# Mutational Analysis of a Minibinder Against Methylmalonyl-CoA Epimerase

The binder covers a mixed patch of its target, a methylmalonyl-CoA epimerase from an Euryarchaeota archaeon. The patch combines greasy side chains from strands and loops with a helix rich in positive charge, and it has a separate acidic spot near one edge. The enzyme interconverts the two epimers of methylmalonyl-CoA.

Target sequence: MGDVKVDHIGIATKSIKDSSLIWEILGFTDAGQEIVADQGVKVKIYSADQGTKIELLEPLGEETPIGKFIKKRGPGIQQIAISVHDIKRTIIELKKMDIKLINEVPTKGANGNLIAFIHPSSTGGILIELVEENQ

Starting binder sequence: MRELTAQEKKFFELRELAEKAAEEDELGELVAKAYDIIAGAYLADYAKKNGLTYEEALKLMRELEAEYER

Modelled complex:
Amino acid sequence: MGDVKVDHIGIATKSIKDSSLIWEILGFTDAGQEIVADQGVKVKIYSADQGTKIELLEPLGEETPIGKFIKKRGPGIQQIAISVHDIKRTIIELKKMDIKLINEVPTKGANGNLIAFIHPSSTGGILIELVEENQ
Amino acid sequence: MRELTAQEKKFFELRELAEKAAEEDELGELVAKAYDIIAGAYLADYAKKNGLTYEEALKLMRELEAEYER
């Protein structure tokens, strides 16, 4: 499986404005903000010195994926993304251990990264994203 | 009316999976979010292959959906 690192943590919040200050106080660097229209979410990104990112996720409406998460669970960690050296091999090994995947074939995301998700029934209720950086 | 390409069919399949997951249990909104992210990645790749912006591709998917649904 090789080395693993936390790539980012996605945190659902009702308001980026009300949630952002603590990250700045703790010393994270403001890495920008964008709207992801197809997911109905505004994303604020804070970076740590080693490159791990905090993504604050503010829903643009109650019927968006993040809006529904907050309605059912309240604000909080929505997902953790883990970078892995070899996502295909990692998926094969997870399947051998009866770990449930949402997608067993990695999907090519933005910037050419490969992604796959572990079903939260196998993680104690956390959505884990696996990412393989490949540039 | 042309046949949907494999990539277009996959995009719609992922969206349907997100909708079904959201209805199932307390973990369903997490699974639905995962399918939405996967669908967005598929749409981004579709847009690149067809010389479209992401928003143009999204608009095209909406038009195709209206044409092929109720």
């Amino acid at each position: 499986m090789g080395d693993v690192k936390v790539d980012h943590i996605g945190i659902a919040t009702k308001s980026i404005k009300d949630s952002s200050l603590i990250w700045e106080i703790l010393g994270f660097t403001d890495a920008g903000q964008e709207i992801v229209a197809d997911q109905g979410v505004k994303v604020k990104i804070y970076s740590a010195d080693q490159g791990t990112k905090i993504e604050l996720l503010e829903p643009l409406g109650e019927e968006t994926p993040i809006g529904k998460f907050i309605k059912k669970r309240g604000p909080g960690i929505q997902q953790i993304a883990i970078s892995v050296h070899d996502i295909k091999r990692t998926i094969i090994e997870l399947k051998k251990m009866d770990i449930k995947l949402i997608n067993e074939v990695p999907t090519k995301g933005a910037n050419g990264n490969l992604i796959a998700f572990i079903h939260p029934s196998s993680t104690g209720g956390i959505l884990i994203e696996l990412v393989e950086e490949n540039q | 009316m042309r046949e949907l390409t494999a990539q277009e069919k996959k995009f719609f399949e992922l969206r349907e999976l997100a909708e079904k997951a959201a209805e199932e249990d307390e973990l369903g909104e997490l699974v639905a979010k995962a399918y939405d992210i996967i669908a967005g990645a598929y749409l981004a790749d579709y847009a690149k292959k067809n010389g479209l912006t992401y928003e143009e591709a999204l608009k095209l998917m909406r038009e195709l959906e209206a044409e092929y649904e109720r």

In the starting model, helix 2 of the 70-residue binder supplied most of the contacts. Binder Leu30, Val31, Ala34, Ile37 and Ile38 lay against target Phe69, Ile102, Phe117 and Pro120, among others. Binder Glu29 formed a salt bridge with target Arg73, Leu27 in the preceding loop met target Pro120 and Ser121, and Tyr54 on helix 3 rested on target Asp38.

Structures and outcomes alike are computed: each label reflects how a structure prediction model scored the interface, and nothing was measured in an assay. Each mutant was compared with the reference, meaning the best design up to that point.

## 1. L27Y and E29D

When L27Y and E29D were introduced together into the starting design, predicted binding to the target improved, and this mutant became the reference. Leu27, in the loop before helix 2, had touched target Pro120 and Ser121; Tyr27 also reached His119 and Gly125. Asp29, at the start of helix 2, kept the salt bridge with target Arg73 and added Lys72. Tyrosine's larger aromatic surface may have helped, but the two mutations were not separated.

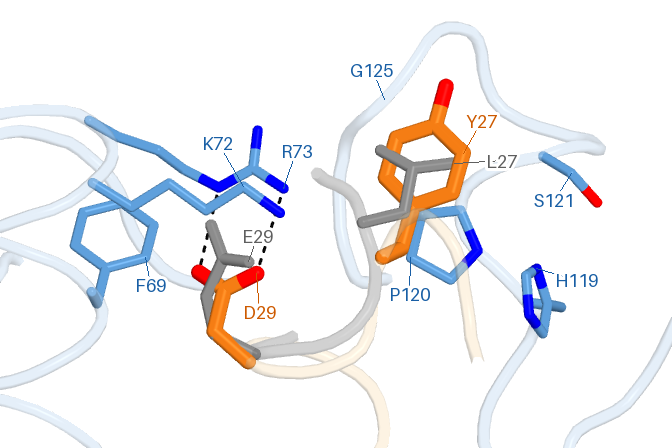
Close-up of L27Y and E29D with target residues Lys72, Arg73, His119 and Pro120; the old side chains are gray, the new ones orange and the target's residues blue. In every panel, a dashed line is a polar contact in that particular model; the text counts only contacts that most of the models share.

## 2. D25Y, Y27D and A34W

Benchmarked against the reference, the D25Y, Y27D, A34W mutant was predicted to rank far lower for binding, so the reference stood. Asp25 had hydrogen-bonded to target His119, Tyr27 had covered the His119 to Ser121 stretch, and Ala34 had sat on helix 2 against target Ile102, Phe117 and Leu127. The model gave no dependable placement for the mutant, so its new contacts cannot be read. Tryptophan may simply be too large for the space alanine filled, though any of the three mutations could be responsible.

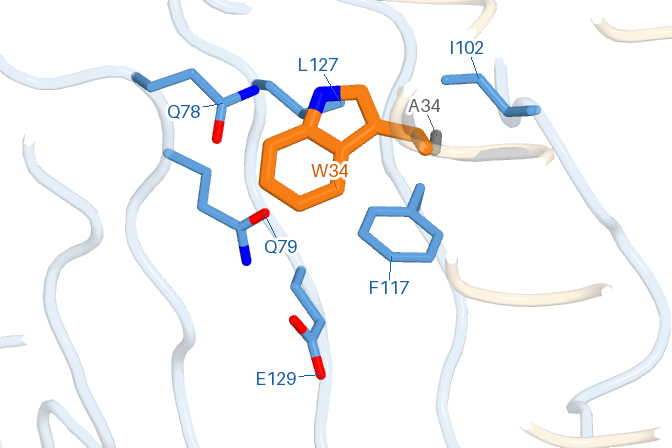
Close-up of A34W, laid onto the earlier design's pose, with target residues Ile102, Phe117 and Leu127.

## 3. D45R

For the mutation D45R, the predicted binding call was "about the same as the reference", and the reference was kept. Asp45, toward the end of helix 2, made only slight contact with target Lys108, whereas Arg45 lay more fully against it. Arginine offers a longer side chain, but it also places positive charge beside a lysine, which may have offset the added contact.

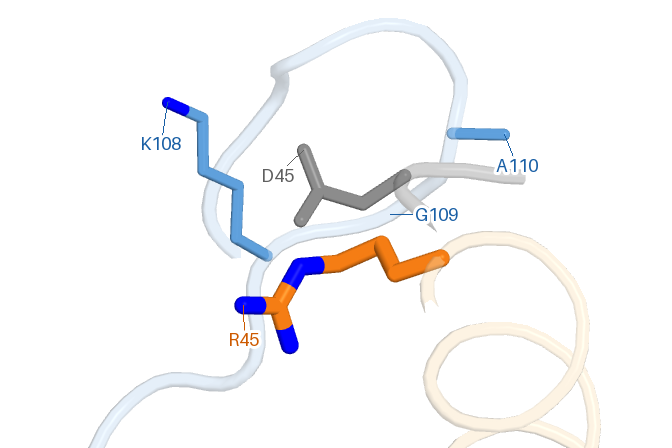
Close-up of D45R with target residues Lys108, Gly109 and Ala110.

## 4. Y27T, L30F and I38T

When Y27T, L30F and I38T were introduced into the reference, predicted binding was greatly weakened, and the mutant was not carried forward. In the reference, Tyr27 covered target Pro120 and its neighbors, Leu30 packed against Phe69, Arg73, Pro120 and Leu127, and Ile38 met Asn103, Thr107 and Phe117. No reliable pose emerged for the mutant. Threonine is smaller and more polar than either tyrosine or isoleucine, so lost greasy surface is a plausible cause, but the mutations cannot be ranked by blame.

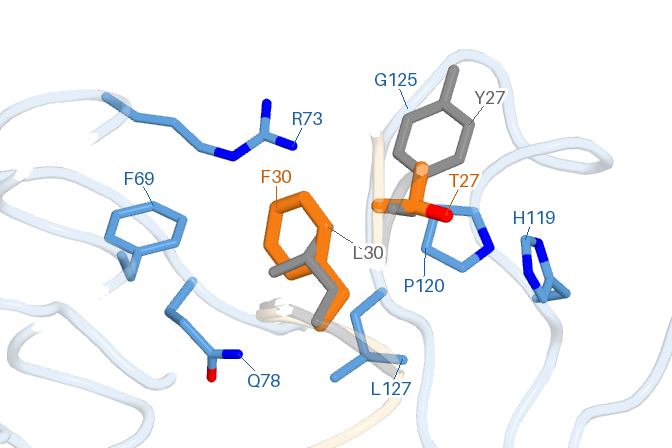
Close-up of L30F and Y27T with target residues Phe69, Arg73, Pro120 and Leu127.

## 5. D25E, D29N and K33E

Benchmarked against the reference, the D25E, D29N, K33E mutant was predicted to rank lower for binding, and the reference stayed in place. Glu25 preserved the hydrogen bond to target His119. Asn29 still touched target Lys72, but the salt bridges to Lys72 and Arg73 were gone. On helix 2, Lys33 had packed on target Pro65 and Ile66; Glu33 instead met Phe69 and Gln78, with a hydrogen bond to Gln78. Losing the negative charge at position 29 probably contributed, since neutral asparagine cannot form a salt bridge, but the shared result leaves this unproven.

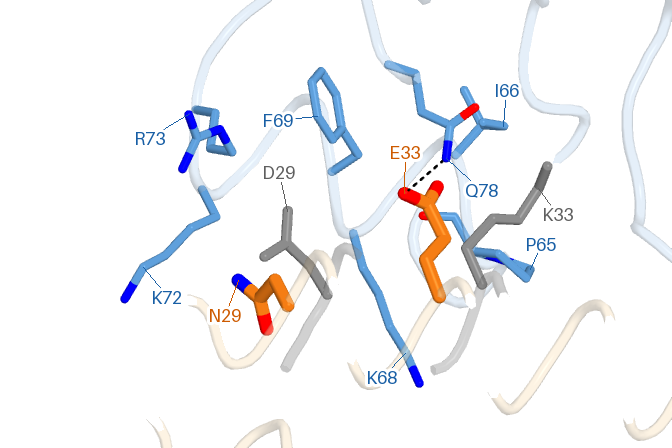
Close-up of K33E and D29N with target residues Pro65, Phe69, Lys72, Arg73 and Gln78.

## 6. D36E, I37T and D45R

For the combined mutations D36E, I37T and D45R, the predicted binding call was "improved relative to the reference", and the mutant became the new reference. All three lie on helix 2. Glu36 still only grazed target Pro65, and Thr37 kept the contact with Phe117 that Ile37 had made. Arg45 packed on target Lys108 and hydrogen-bonded to its backbone, while the unchanged Lys33 gained a hydrogen bond to Gln79. Because D45R alone had made no clear difference, the gain probably depended on the other mutations or on the combination; the contacts do not say which.

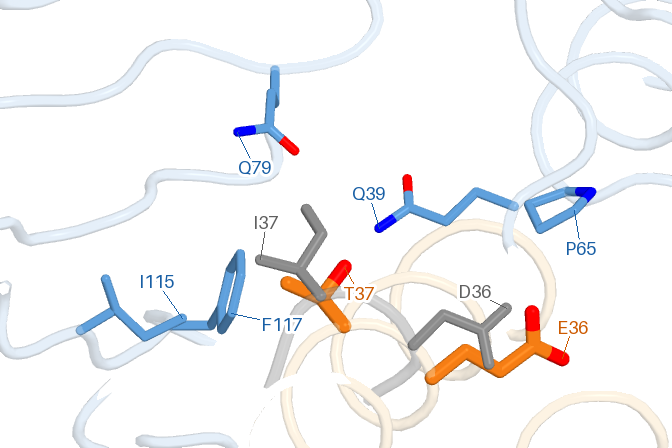
Close-up of I37T and D36E with target residues Gln39, Pro65, Gln79 and Phe117.

## 7. E26W and D29E

When E26W and D29E were introduced into the reference, binding to the target was predicted to weaken, and the reference was retained. Position 26, in the loop, kept its backbone hydrogen bond to target Lys72, added one to Arg73, and laid the tryptophan ring on Lys72. Glu29 maintained both salt bridges and touched Lys68 and Phe69 as well. Elsewhere, Leu30 lost its contact with Arg73, and Arg45 lost its hydrogen bond to the backbone of Lys108. These losses may matter, but the contacts do not clearly explain the drop.

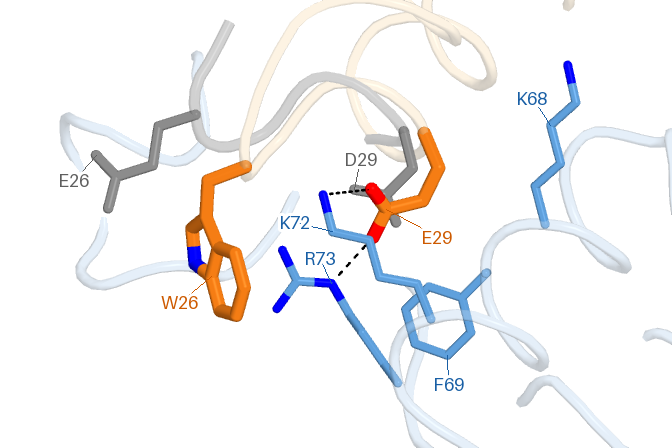
Close-up of D29E and E26W with target residues Lys68, Phe69, Lys72 and Arg73.

## 8. K33W

Benchmarked against the reference, the K33W mutant was predicted to rank higher for binding, and it became the new reference. Lys33, on helix 2, had touched target Pro65 and Gln78 and hydrogen-bonded to Gln79. Trp33 gave up that hydrogen bond but packed across Gln39, Val41, Leu57, Pro65, Ile66 and Gln78. Asp29 lost its salt bridge with Lys72, while Arg15 gained a hydrogen bond to the backbone of Asp38. The likely reason for the gain is that a broad aromatic side chain suits this largely greasy area better than a charged lysine.

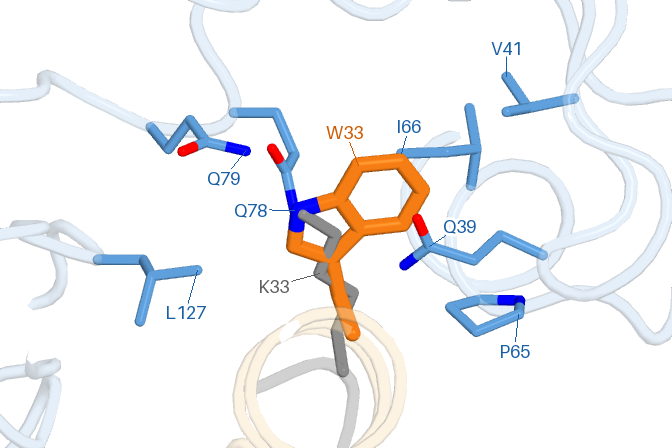
Close-up of K33W with target residues Gln39, Val41, Pro65, Ile66 and Gln78.

## 9. A41Q

For the mutation A41Q, the predicted binding call was "weakened relative to the reference", which therefore remained unchanged. Ala41, on helix 2, had only grazed target Thr107, Lys108 and Gly109. Gln41 made fuller contact with Thr107 and Gly109 and also reached Ile115. The listed contacts grew rather than shrank, so they do not account for the result.

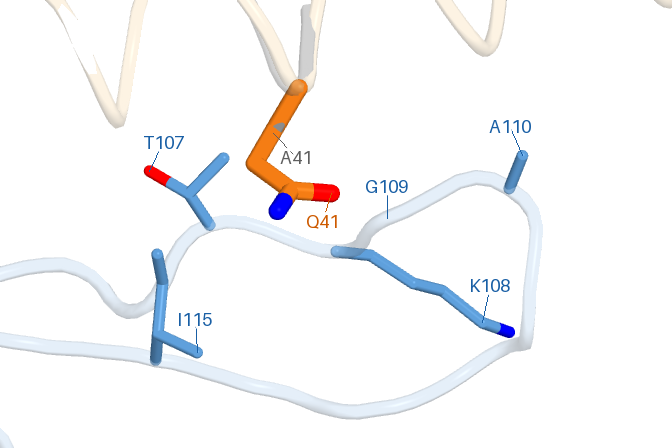
Close-up of A41Q with target residues Thr107, Lys108, Gly109 and Ile115.

## 10. A44W

When A44W was introduced into the reference, predicted binding was left essentially unchanged, and the mutation was not adopted. Ala44, near the end of helix 2, had scarcely met target Ala110; Trp44 packed against it. The only target partner gained in strength was a small alanine, which may offer too little surface for the large ring to add much.

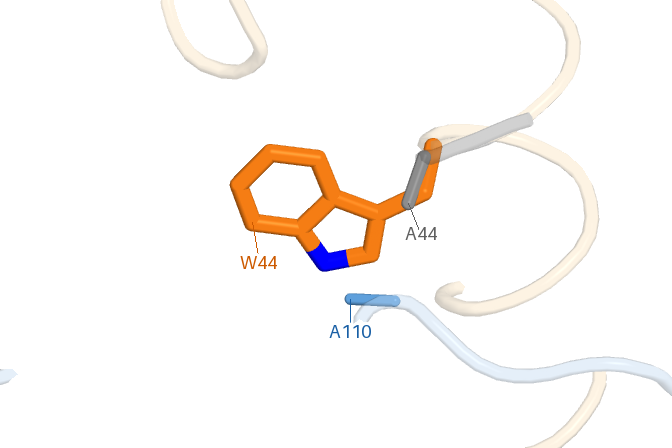
Close-up of A44W with target residue Ala110.

## 11. Y27D

Benchmarked against the reference, the Y27D mutant was predicted to rank lower for binding, and the reference was kept. Tyr27 had spread over target His119, Pro120, Ser121 and Gly125. Asp27 touched only Pro120 among these, but formed a salt bridge with Arg73. Asp29 regained its salt bridge with Lys72, while Asp25 lost its hydrogen bond to His119. The added charge pairing apparently did not make up for the lost aromatic surface.

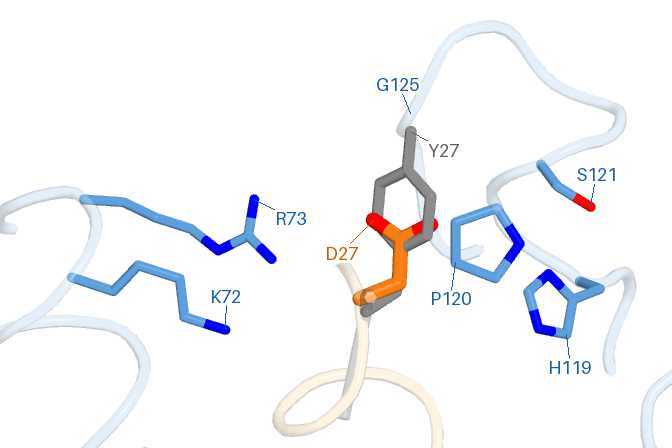
Close-up of Y27D with target residues Arg73, His119, Pro120, Ser121 and Gly125.

## 12. Y27D and E36S

For the paired mutations Y27D and E36S, the predicted binding call was "weakened relative to the reference", and neither was carried forward. Asp27 retained contact with target His119 and Pro120 but made no salt bridge with Arg73. On helix 2, Glu36 had packed on Gln39 and Pro65; Ser36 hydrogen-bonded to Gln39 instead. Arg15 also lost its hydrogen bond to the backbone of Asp38. Y27D was already unfavorable alone, probably through lost aromatic surface, so the separate effect of E36S remains unknown.

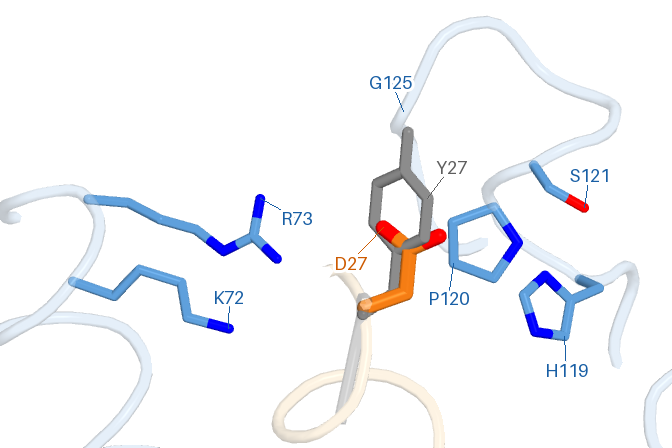
Close-up of Y27D with target residues Lys72, Arg73, His119, Pro120 and Ser121.

## 13. R15Y, L30F and I38L

When R15Y, L30F and I38L were introduced into the reference, predicted binding stayed about the same, and the reference was retained. Tyr15, on helix 1, kept the hydrogen bond to the backbone of target Asp38. Phe30 held every contact made by Leu30, including Phe69, Pro120 and Leu127. Leu38 preserved the contacts with Asn103, Thr107 and Phe117 and added Ile115. The two helix 2 mutations exchanged one hydrophobic side chain for another, which probably explains the small overall effect.

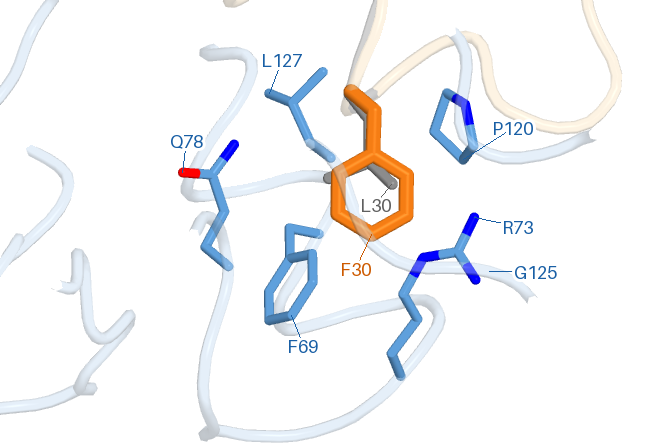
Close-up of L30F with target residues Phe69, Arg73, Gln78, Pro120 and Leu127.

## 14. Y54R

Benchmarked against the reference, the Y54R mutant was predicted to rank higher for binding, and it became the new reference. Tyr54, on helix 3, had packed on target Asp38 and hydrogen-bonded to it. Arg54 replaced these contacts with a salt bridge to the same residue. Nearby, Leu43 gained contact with Asp38, and Leu58 with Ala37. Pairing a positive side chain with an acidic target residue is the likely advantage.

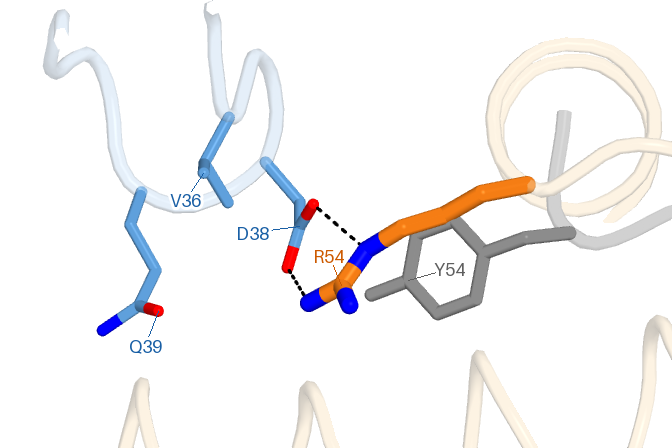
Close-up of Y54R with target residues Val36, Asp38 and Gln39.

## 15. A41Q and K59A

For the paired mutations A41Q and K59A, the predicted binding call was "about the same as the reference", which was kept. Gln41 again packed on target Thr107, Gly109 and Ile115. On helix 3, neither Lys59 nor Ala59 held a steady contact with the target, so little direct effect would be expected from that change.

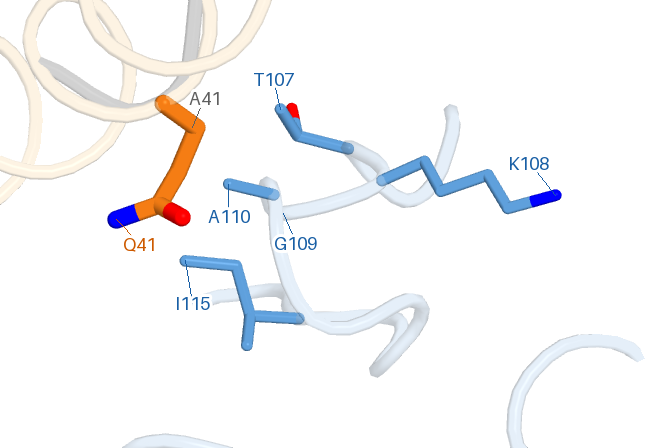
Close-up of A41Q with target residues Thr107, Lys108, Gly109 and Ile115.

## 16. A41Q

When A41Q alone was introduced into the reference, predicted binding was again essentially unchanged, and the mutation was not adopted. Gln41 made the same added contacts with target Thr107, Gly109 and Ile115. The earlier weakening appeared before Y54R was present; the contacts do not show why the two backgrounds differed.

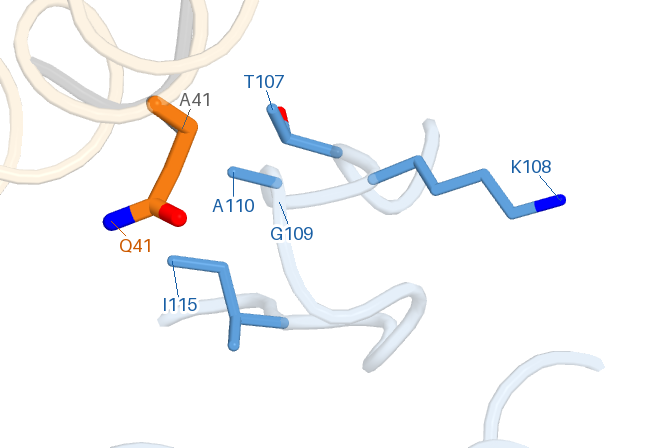
Close-up of A41Q in this later background with target residues Thr107, Lys108, Gly109 and Ile115.

## 17. Y35Q

Benchmarked against the reference, the Y35Q mutant was predicted to rank lower for binding, and the reference was retained. Both Tyr35 and Gln35, on helix 2, packed on target Ile102. Asp25, however, lost its hydrogen bond to His119. Glutamine is more polar and has no aromatic ring, so it probably suits the greasy isoleucine less well.

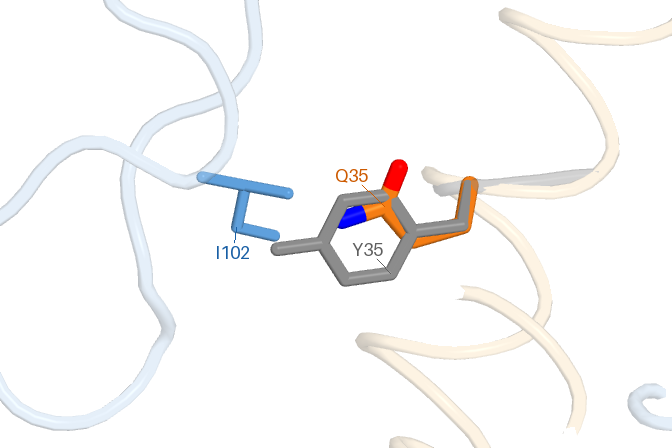
Close-up of Y35Q with target residue Ile102.

## 18. I38L

For the mutation I38L, the predicted binding call was "about the same as the reference", and the reference remained in place. Leu38 kept the contacts of Ile38 with target Asn103, Thr107 and Phe117 and added Ile115. The two side chains are similar in size and equally hydrophobic, which fits the small effect.

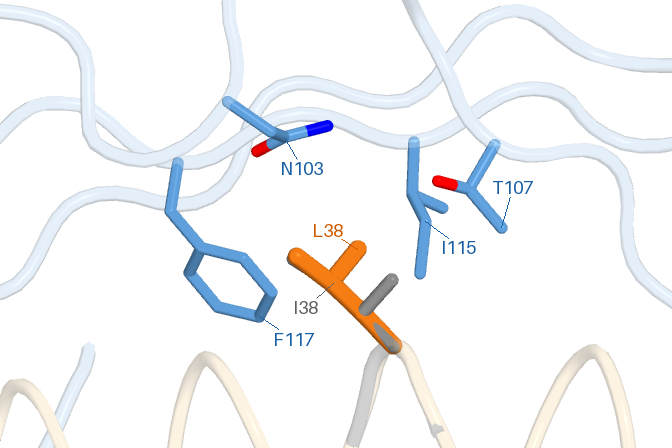
Close-up of I38L with target residues Asn103, Thr107, Ile115 and Phe117.

## Final design

The overall best design was the Y54R mutant, which carries L27Y, E29D, K33W, D36E, I37T, D45R and Y54R relative to the start. It was predicted to bind far better than the starting design, with a confidently modelled interface.

Final binder sequence: MRELTAQEKKFFELRELAEKAAEEDEYGDLVAWAYETIAGAYLARYAKKNGLTREEALKLMRELEAEYER

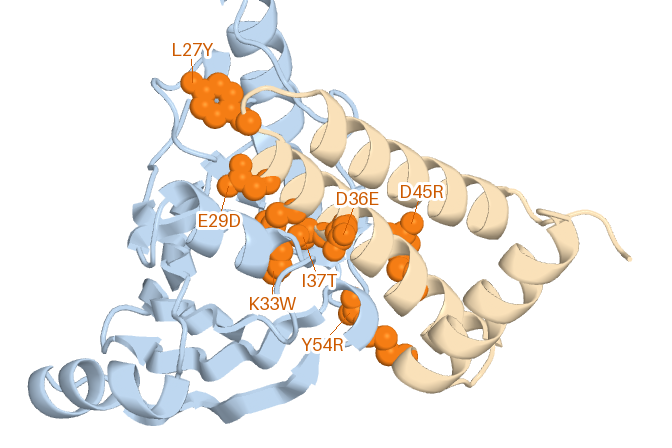
The whole final complex, with the target pale blue, the binder pale orange and the side chains that differ from the start shown as orange spheres.

## What this target wants from a binder

The predictions favor a helix 2 that presents a broad greasy face, flanked by charges matched to the target. Position 33 carries the clearest single lesson: a large aromatic side chain is favored over lysine across target Val41, Leu57, Pro65 and Ile66. Position 27 favors tyrosine over aspartate beside Pro120 and Ser121. Position 35 favors tyrosine over glutamine against Ile102.

Positions 30 and 38 call for hydrophobic side chains. Leucine matched isoleucine at 38, and phenylalanine at 30 was tolerated within a neutral combination. Threonine at 38 appeared only in a mutant that fared far worse, so its own cost is uncertain.

Charge should follow the target. Arginine at 54 is favored opposite Asp38, and an acid at 29 suits Lys72 and Arg73, although the evidence at 29 comes only from combinations. Arginine at 45 was neutral alone and part of a later gain, alongside glutamate at 36 and threonine at 37, whose separate effects are unknown.

The predictions advise against trading the aromatic ring at 27 for a charge, and suggest caution about tryptophan at 34, which was tested only in a combination that fared far worse. Extra contact is no guarantee either: glutamine at 41 and tryptophan at 44 both touched more of the target without any predicted gain.